# Mutating an antibody Fv against a bacterial acetyltransferase

The target is [ribosomal protein bS18]-alanine N-acetyltransferase from Komagataeibacter.

Target sequence: MNPVPLVPITPYAAMLARIHAAAFAPLHRWDARAMQALIDMPGVLTVLAPEELDGEASGFIMARMIGDEAEILTFAVDPVCQRRGIGRDLLARCVRQAASAGVVSVFLEVARDNAGALGLYHAAGFAPVGLRRNYYPDGTDACVMQLRI

Starting Fv, numbered sequentially along each chain: VH: EVQLQESGPSLVKPSQTLSLTCSVTGDSITLGAWSWIRKFPGNKLEYMGYINIIGGTNYHPSLKSRISITRDTSKNQYYLQLNSVTTEDTATYYCASGDQDVWGAGTTVTVSS VL: DIVLTQSPATLSVTPGDSVSLSCRASQSVGSFLHWYQQKSHESPRLLIKYANTLNSGIPSRFSGSGSGTDFTLSINSVETEDFGMYFCQQVLSNILTFGGGTKLEIK

The predicted pose of the binder on its target:
Amino acid sequence: MNPVPLVPITPYAAMLARIHAAAFAPLHRWDARAMQALIDMPGVLTVLAPEELDGEASGFIMARMIGDEAEILTFAVDPVCQRRGIGRDLLARCVRQAASAGVVSVFLEVARDNAGALGLYHAAGFAPVGLRRNYYPDGTDACVMQLRI
Amino acid sequence: EVQLQESGPSLVKPSQTLSLTCSVTGDSITLGAWSWIRKFPGNKLEYMGYINIIGGTNYHPSLKSRISITRDTSKNQYYLQLNSVTTEDTATYYCASGDQDVWGAGTTVTVSS
Amino acid sequence: DIVLTQSPATLSVTPGDSVSLSCRASQSVGSFLHWYQQKSHESPRLLIKYANTLNSGIPSRFSGSGSGTDFTLSINSVETEDFGMYFCQQVLSNILTFGGGTKLEIK
């Protein structure tokens, strides 16, 4: 039995994994293999922050567009660069690119105890539309939020 | 530093349209959602609605037939129009950021014949 | 509509007292509740976001607690600058609503 060959991990996927590892606690991190798999999925949009840290992007947002909807898959800003504005700019750019592609609704999940992220999404005009119990590995519930274009 | 300032008439006649402007400085209005909130005599607050980062709007259902929130990104301003006003629309009107962390100073509008 | 009921309507205290203000929701809002202060001739000031998160620049004598339907704003050792109106707001539904307010006044 021959195993299916793994897709090679690109330097781009490795960079995204490093940014993600800087922004998330170990339980919540996605590695370079996971990033490569997401990049290769149909309909995935990745937006990099133009601000750099040591020659790499300071943050990114990743969304998947299916039909006229999009879901934010992950959103990471390097803590060293966590000025006000980088996350906000990434979110605005992501929503604009999704809108240009015909998306009319953007969805995301955020931990219900993450006041920082909740504030960022509310400031952009996302609103709560549901709750997913025990969504995260630590058992925390997720708030489902929607932005209507 | 982000600052919001309301402007518009202080007196409007019943049945007319109330039009207010919020001028935003220190931030681009395309990078946030922006709200209108009013405070009636007697200290009651009502959230009226907002415009989001892509220009989509959400309105309080009780106002939906009469309210319009728009923006002009070249002027960095957003606007409230409230049609067919009555004396019950007399209030202090505030503009605020979408997360309601930053508020304007407020403008009092009286609806009276 | 989600109705928020604040009590007491008026609370008279001496500077240095510790106080608690109540906000009760007609249905669960989870942790999606904010607290505001409004002094005379000023705009509202966001104190507590998402039930228990202190907003930037707000003194640590303010704190929030509760979830679901019952919420409390606590002020440890009231200062003279704290007198004014306090409002709760639910941010769960797309019909955002405010409580009727509690007036904190000097005894």

Nothing here is measured in an assay: all structures and effects on binding are a model's predictions.

## Trial 1: heavy D27T/N52S

With heavy D27T/N52S, binding is expected to decrease relative to the starting design. In CDR-H1, neutral threonine gives up the salt bridge between heavy D27 and target R88. In CDR-H2, heavy N52 rests against target L147 and hydrogen-bonds to the backbone of target R148, whereas the shorter serine only grazes the surface. Heavy D99 picks up a salt bridge to target R88, apparently without making up the difference. Either mutation could be responsible, and neither is kept.

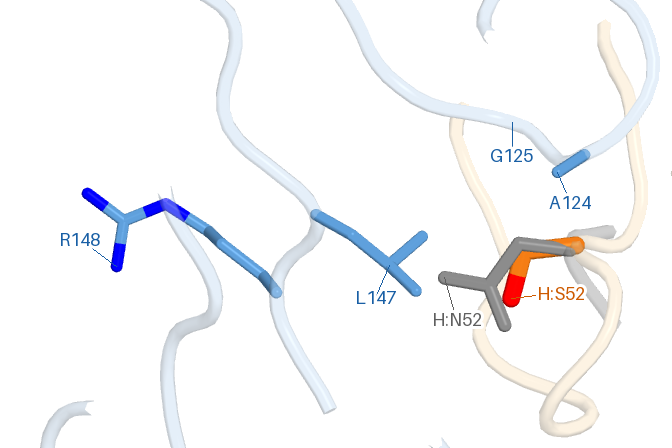
Heavy N52S beside target A124, G125, L147 and R148, with the old side chain gray, the new one orange and target residues blue. Only one of the repeated predictions is pictured each time, with dashes for its possible hydrogen bonds; some don't hold up in repeat predictions, and the text doesn't count them.

## Trial 2: heavy A33S/light V91T

Once heavy A33S/light V91T is in the sequence, predicted affinity is lower. Serine retains the contacts of heavy A33 with target A123 and A124, and adds hydrogen bonds to the backbone of target A123 and G125. In CDR-L3, light T91 meets target H122 as valine does, while light Y50 loses contact with target G119. Burying hydroxyl groups may cost more in lost hydration than the new bonds repay. The pair is dropped.

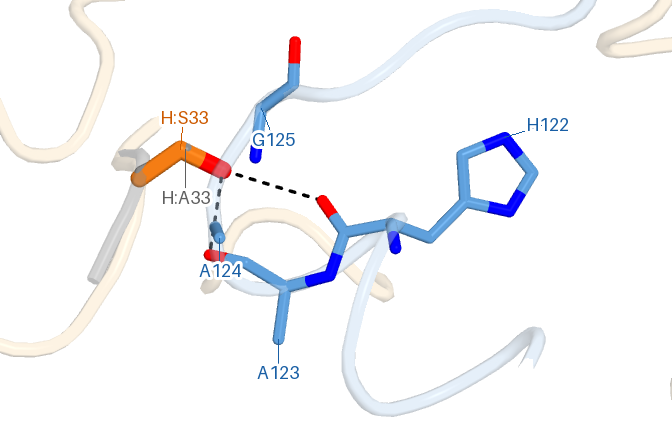
Heavy A33S with target H122, A123, A124 and G125.

## Trial 3: heavy N52V

The predicted effect of heavy N52V on binding, judged against the best design so far, is a large reduction. The model cannot place this variant reliably, so its contacts are unknown. Valine lacks the amide with which asparagine can bond to the backbone of target R148. Together with the serine in trial 1, this suggests that the position needs both polarity and reach. Asparagine stays.

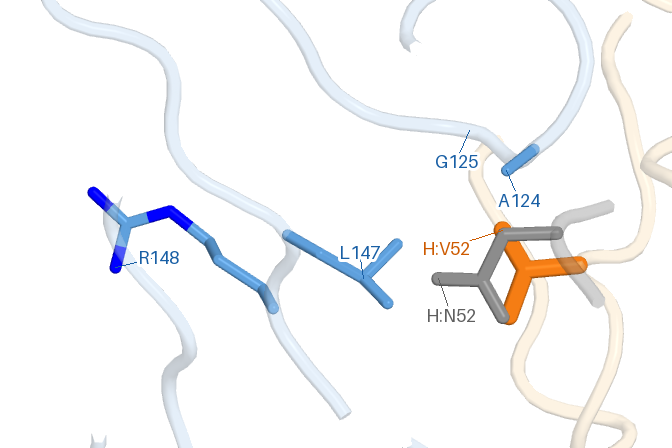
Heavy N52V near target A124, G125, L147 and R148.

## Trial 4: light N94E

Against the best design so far, light N94E likely ties on predicted binding. Light N94, in CDR-L3, has no stable contact with the target. Glutamate forms a salt bridge with target R148, while light F32 loses its contact with target H122. The gain and loss may cancel, or the bridge may simply be worth little. The mutation is not adopted.

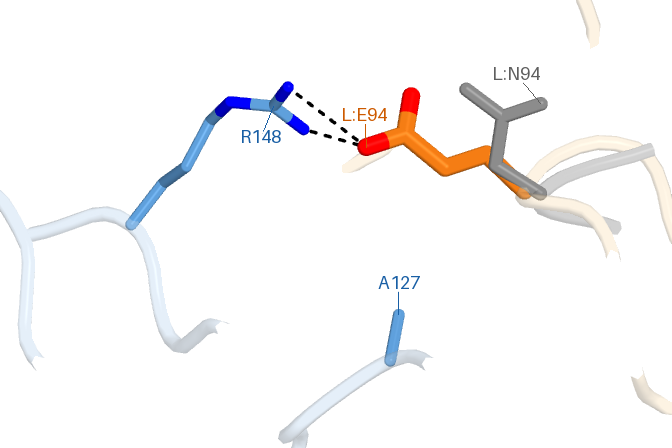
Light N94E with target A127 and R148.

## Trial 5: heavy G98F

With heavy G98F, binding is expected to fall far below that of the best design so far. The CDR-H3 glycine only skims target H122 and A123. Phenylalanine presses against target H122 and G125, but heavy A33 loses its packing against target A124, and heavy Y50 loses both its packing and its hydrogen bond at target G125. The ring probably wedges these neighbors away from the target, so glycine is retained.

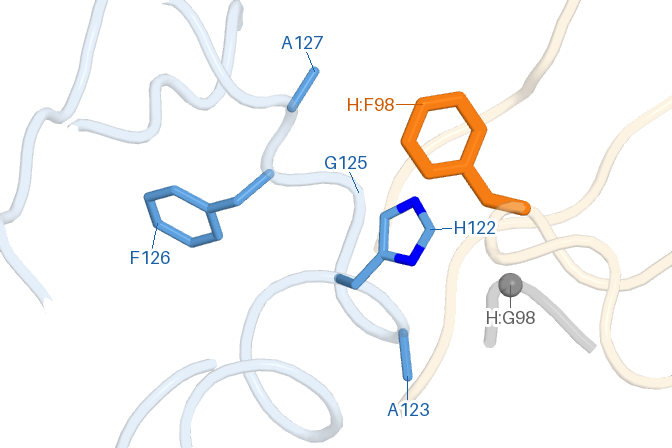
Heavy G98F among target H122, A123, G125, F126 and A127.

## Trial 6: heavy D99A/light F32N

Once heavy D99A/light F32N is introduced, computed affinity is lower. Alanine preserves the contact of heavy D99 with target A123. In CDR-L1, however, light F32 covers a largely nonpolar patch of target L118, H122, P128 and C143, of which asparagine just reaches P128. Light Y50 also loses its hold on target G119 and H122. The missing ring is the likelier cause, although it is not tested alone. Both mutations are discarded.

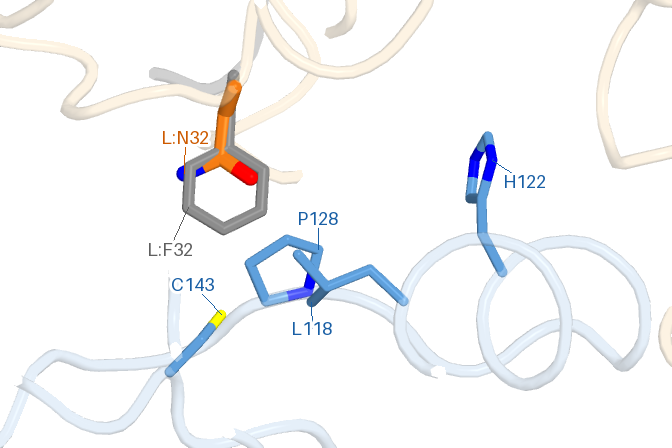
Light F32N with target L118, H122, P128 and C143.

## Trial 7: heavy G98Q/light Y50A

The modelled effect of heavy G98Q/light Y50A is a large reduction in binding. Light Y50, in CDR-L2, lies along a target helix at A115, L118, G119 and H122, hydrogen-bonding to H122 and the L118 backbone. Alanine keeps none of this. Heavy Q98 gains contact with target H122 but adds bulk where phenylalanine fares badly. Both mutations may contribute, and neither goes forward.

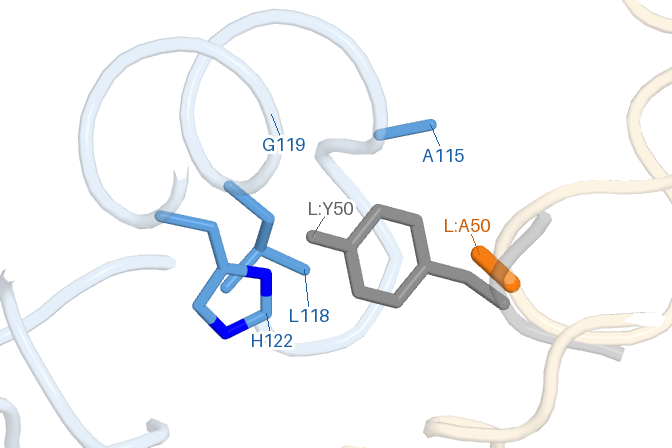
Light Y50A beside target A115, L118, G119 and H122.

## Trial 8: light S31D

Against the best design so far, light S31D is predicted to roughly tie on binding. The CDR-L1 serine brushes R112 in a target loop, and aspartate turns this into a salt bridge. Charged groups give up favorable interactions with water when they pair, which may explain the lack of benefit. The starting design remains the best so far.

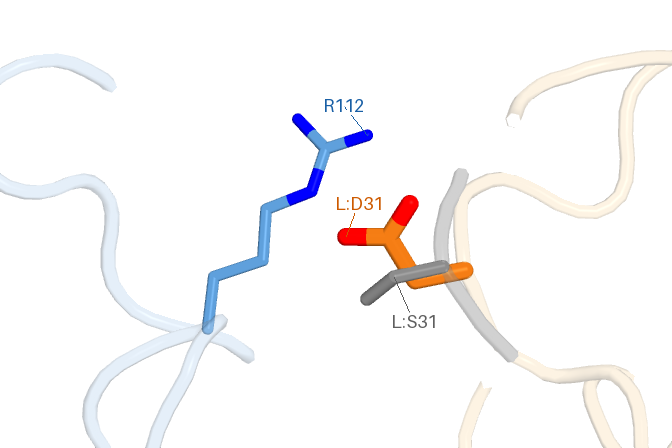
Light S31D with target R112.

## Trial 9: heavy Y50P/light Y50F

For heavy Y50P/light Y50F, binding is expected to decrease sharply. Proline removes the packing and hydrogen bond of heavy Y50 at target G125. Heavy I53 also loses its backbone bond to target A124, perhaps because proline distorts CDR-H2. Light F50 still lies against target A115, L118 and G119, but lacks tyrosine's hydrogen bonds, and neither it nor light F32 now engages target H122. The two effects cannot be separated, and both tyrosines stay.

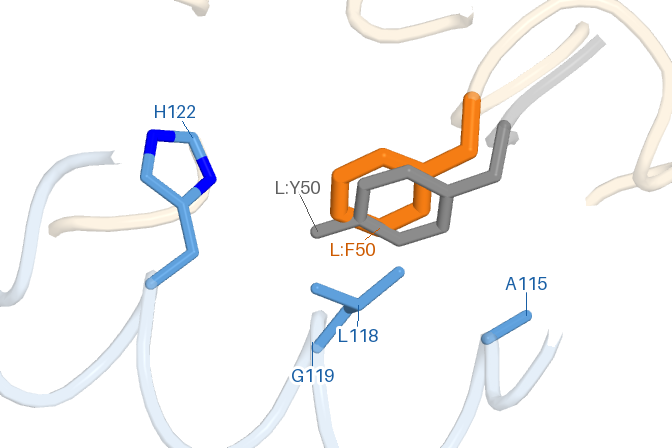
Light Y50F beside target A115, L118, G119 and H122.

## Trial 10: light L96R

Once light L96R is in the sequence, predicted affinity is higher. The CDR-L3 leucine makes no lasting contact with the target, and the longer, charged arginine comes only into glancing contact with target H122. These contacts do not explain the gain. Light L96R is carried forward in the new best design so far.

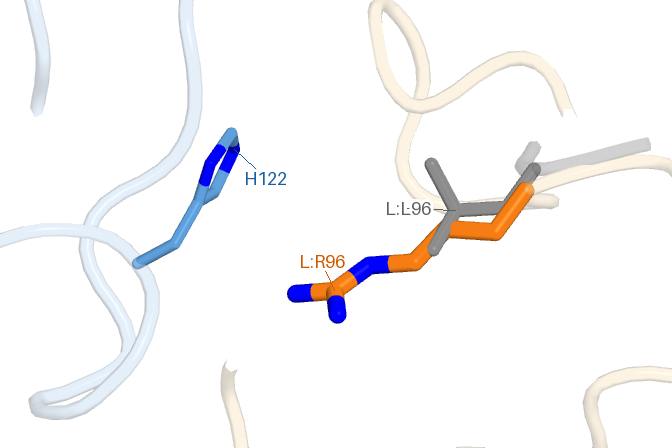
Light L96R with target H122.

## Trial 11: light N94E

The predicted effect of light N94E on binding, now alongside light R96, is about neutral. Here asparagine lightly touches target A127, while glutamate settles against that strand residue and again forms a salt bridge with target R148. No other contact is lost this time, which suggests that the bridge itself adds little. The mutation is again left out.

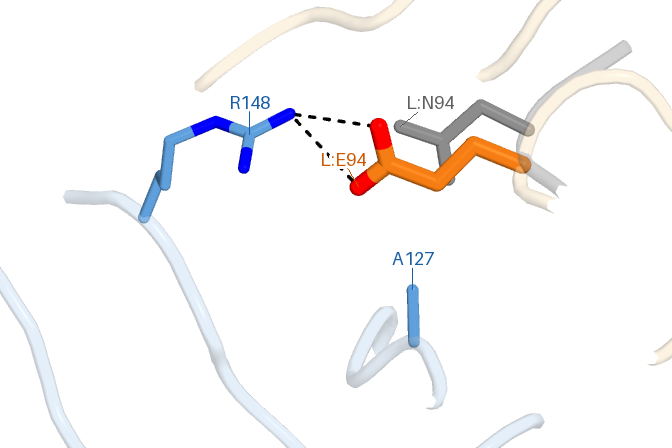
Light N94E next to target A127 and R148.

## Trial 12: heavy A33W/I53W

Against the best design so far, heavy A33W/I53W loses heavily on predicted binding, and no trustworthy complex emerges. Before mutation, heavy A33 and I53 bond backbone to backbone with target A123 and A124, respectively, and the isoleucine nestles against target A92, V95 and A124. Such a close approach probably leaves too little room for tryptophan at one or both positions. The pair is rejected.

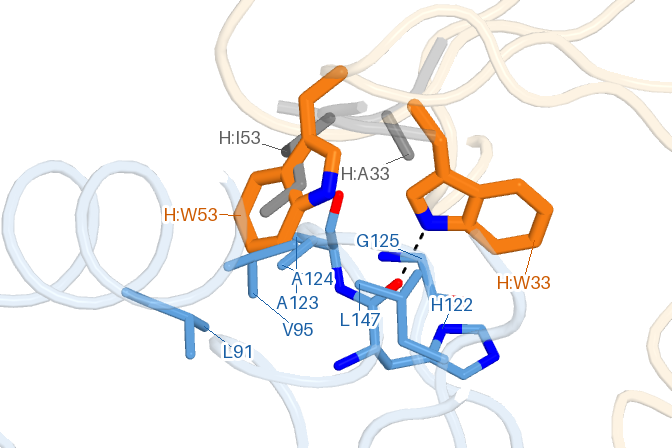
Heavy A33W/I53W among target L91, V95, H122, A123, A124, G125 and L147.

## Trial 13: heavy T30V/G98K

With heavy T30V/G98K, binding is expected to drop steeply. Heavy T30 sits at the fringe of target A92 and R96, and heavy G98 at that of target H122 and A123. The variant's placement is too uncertain to read new contacts. Lysine is the stronger suspect, since every larger residue tried at heavy position 98 accompanies a large loss, though only phenylalanine is tested alone. Neither mutation is kept.

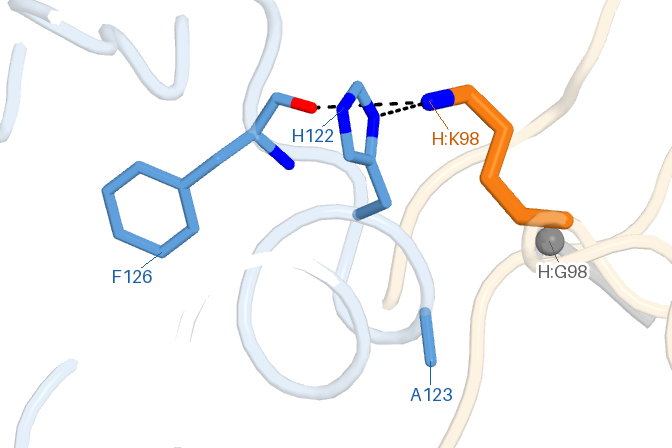
Heavy G98K near target H122, A123 and F126.

## Trial 14: heavy A33P

Once heavy A33P is in place, computed affinity is far lower, and the model finds no dependable binding arrangement. Alanine tucks against target A124 and makes a main-chain hydrogen bond with target A123. Proline has no backbone NH and restricts the shape of the chain, so it plausibly disrupts that pairing. Alanine stays.

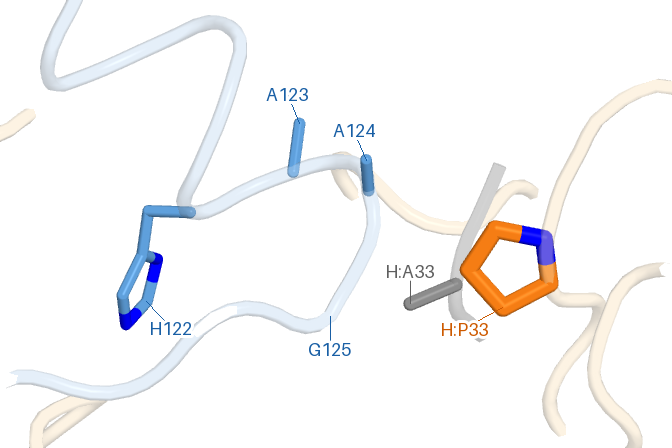
Heavy A33P with target H122, A123, A124 and G125.

## Trial 15: heavy I54A/G56A

The predicted effect of heavy I54A/G56A on binding, judged against the best design so far, is an improvement. Heavy I54 contacts target R96, A99 and I149; alanine keeps only I149, which heavy A56 now meets too, whereas the glycine just grazes target R148. Nearby, heavy N52 gains contact with target G125 and heavy I53 with target L147, and heavy T57 gains a backbone hydrogen bond to target R148. CDR-H2 seems to settle closer to the target strand, though neither mutation can be credited alone. Both are carried forward.

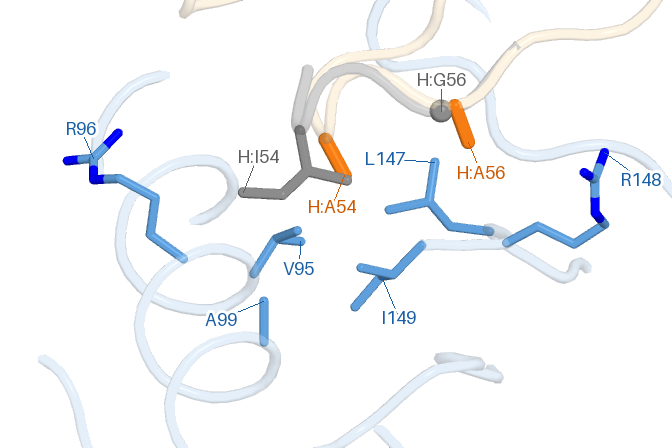
Heavy I54A/G56A among target V95, R96, A99, L147, R148 and I149.

## Trial 16: heavy S28W/I53V

Against the best design so far, heavy S28W/I53V likely ties on modelled binding. Tryptophan, like serine, hardly reaches target R88. Valine preserves isoleucine's contacts with target V95, A124 and L147, including the backbone bond, and adds target A92. Meanwhile, heavy L31 loses contact with target R88, and heavy N52 with target G125. A similar branched side chain appears tolerable at heavy position 53, but the pair is not adopted.

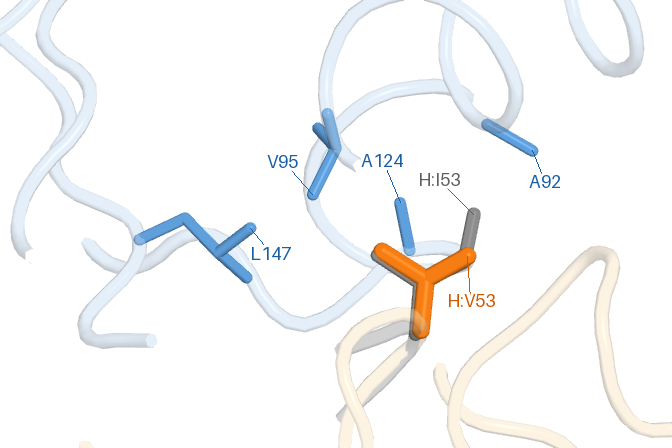
Heavy I53V with target A92, V95, A124 and L147.

## The resulting design

The best design overall combines light L96R with heavy I54A/G56A. It is predicted to bind better than the starting Fv, and its interface is modelled with confidence.

Final sequence: VH: EVQLQESGPSLVKPSQTLSLTCSVTGDSITLGAWSWIRKFPGNKLEYMGYINIAGATNYHPSLKSRISITRDTSKNQYYLQLNSVTTEDTATYYCASGDQDVWGAGTTVTVSS VL: DIVLTQSPATLSVTPGDSVSLSCRASQSVGSFLHWYQQKSHESPRLLIKYANTLNSGIPSRFSGSGSGTDFTLSINSVETEDFGMYFCQQVLSNIRTFGGGTKLEIK

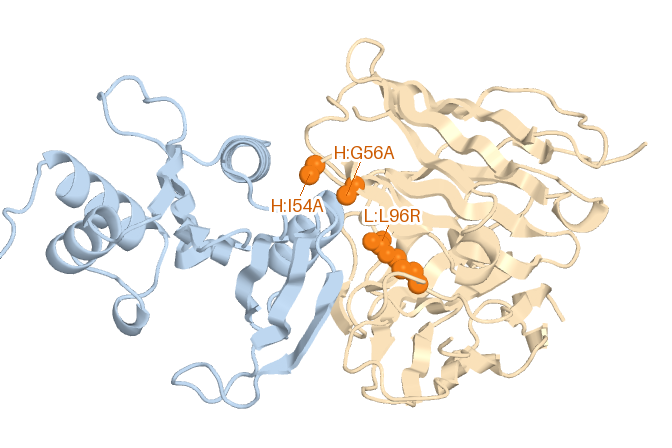
The whole final complex, with the target pale blue, the binder pale orange and the side chains that differ from the start as orange spheres.

## What this target wants from a binder

The predictions favor a binder that grips the target helix from A115 to A124, the adjoining G125, and the stretch from L147 to I149. On the light chain, this means an aromatic ring at position 32 and a tyrosine at 50, whose ring and hydroxyl both engage the helix. Arginine is favored at light position 96, for reasons the contacts leave open.

On the heavy chain, the predictions favor a close backbone approach, with alanine at 33 and glycine at 98. CDR-H2 does best with tyrosine at 50 and asparagine at 52 to bond to the target backbone, a branched nonpolar residue at 53, and alanines together at 54 and 56. Heavy D27 may be worth keeping opposite target R88.

The predictions argue against bulk at heavy 98, paired tryptophans at heavy 33 and 53, proline at heavy 33 and probably 50, and removing the light chain's contacting rings. Added salt bridges to target R112 or R148 bring no clear predicted gain, so close fit and backbone hydrogen bonds appear to deserve priority.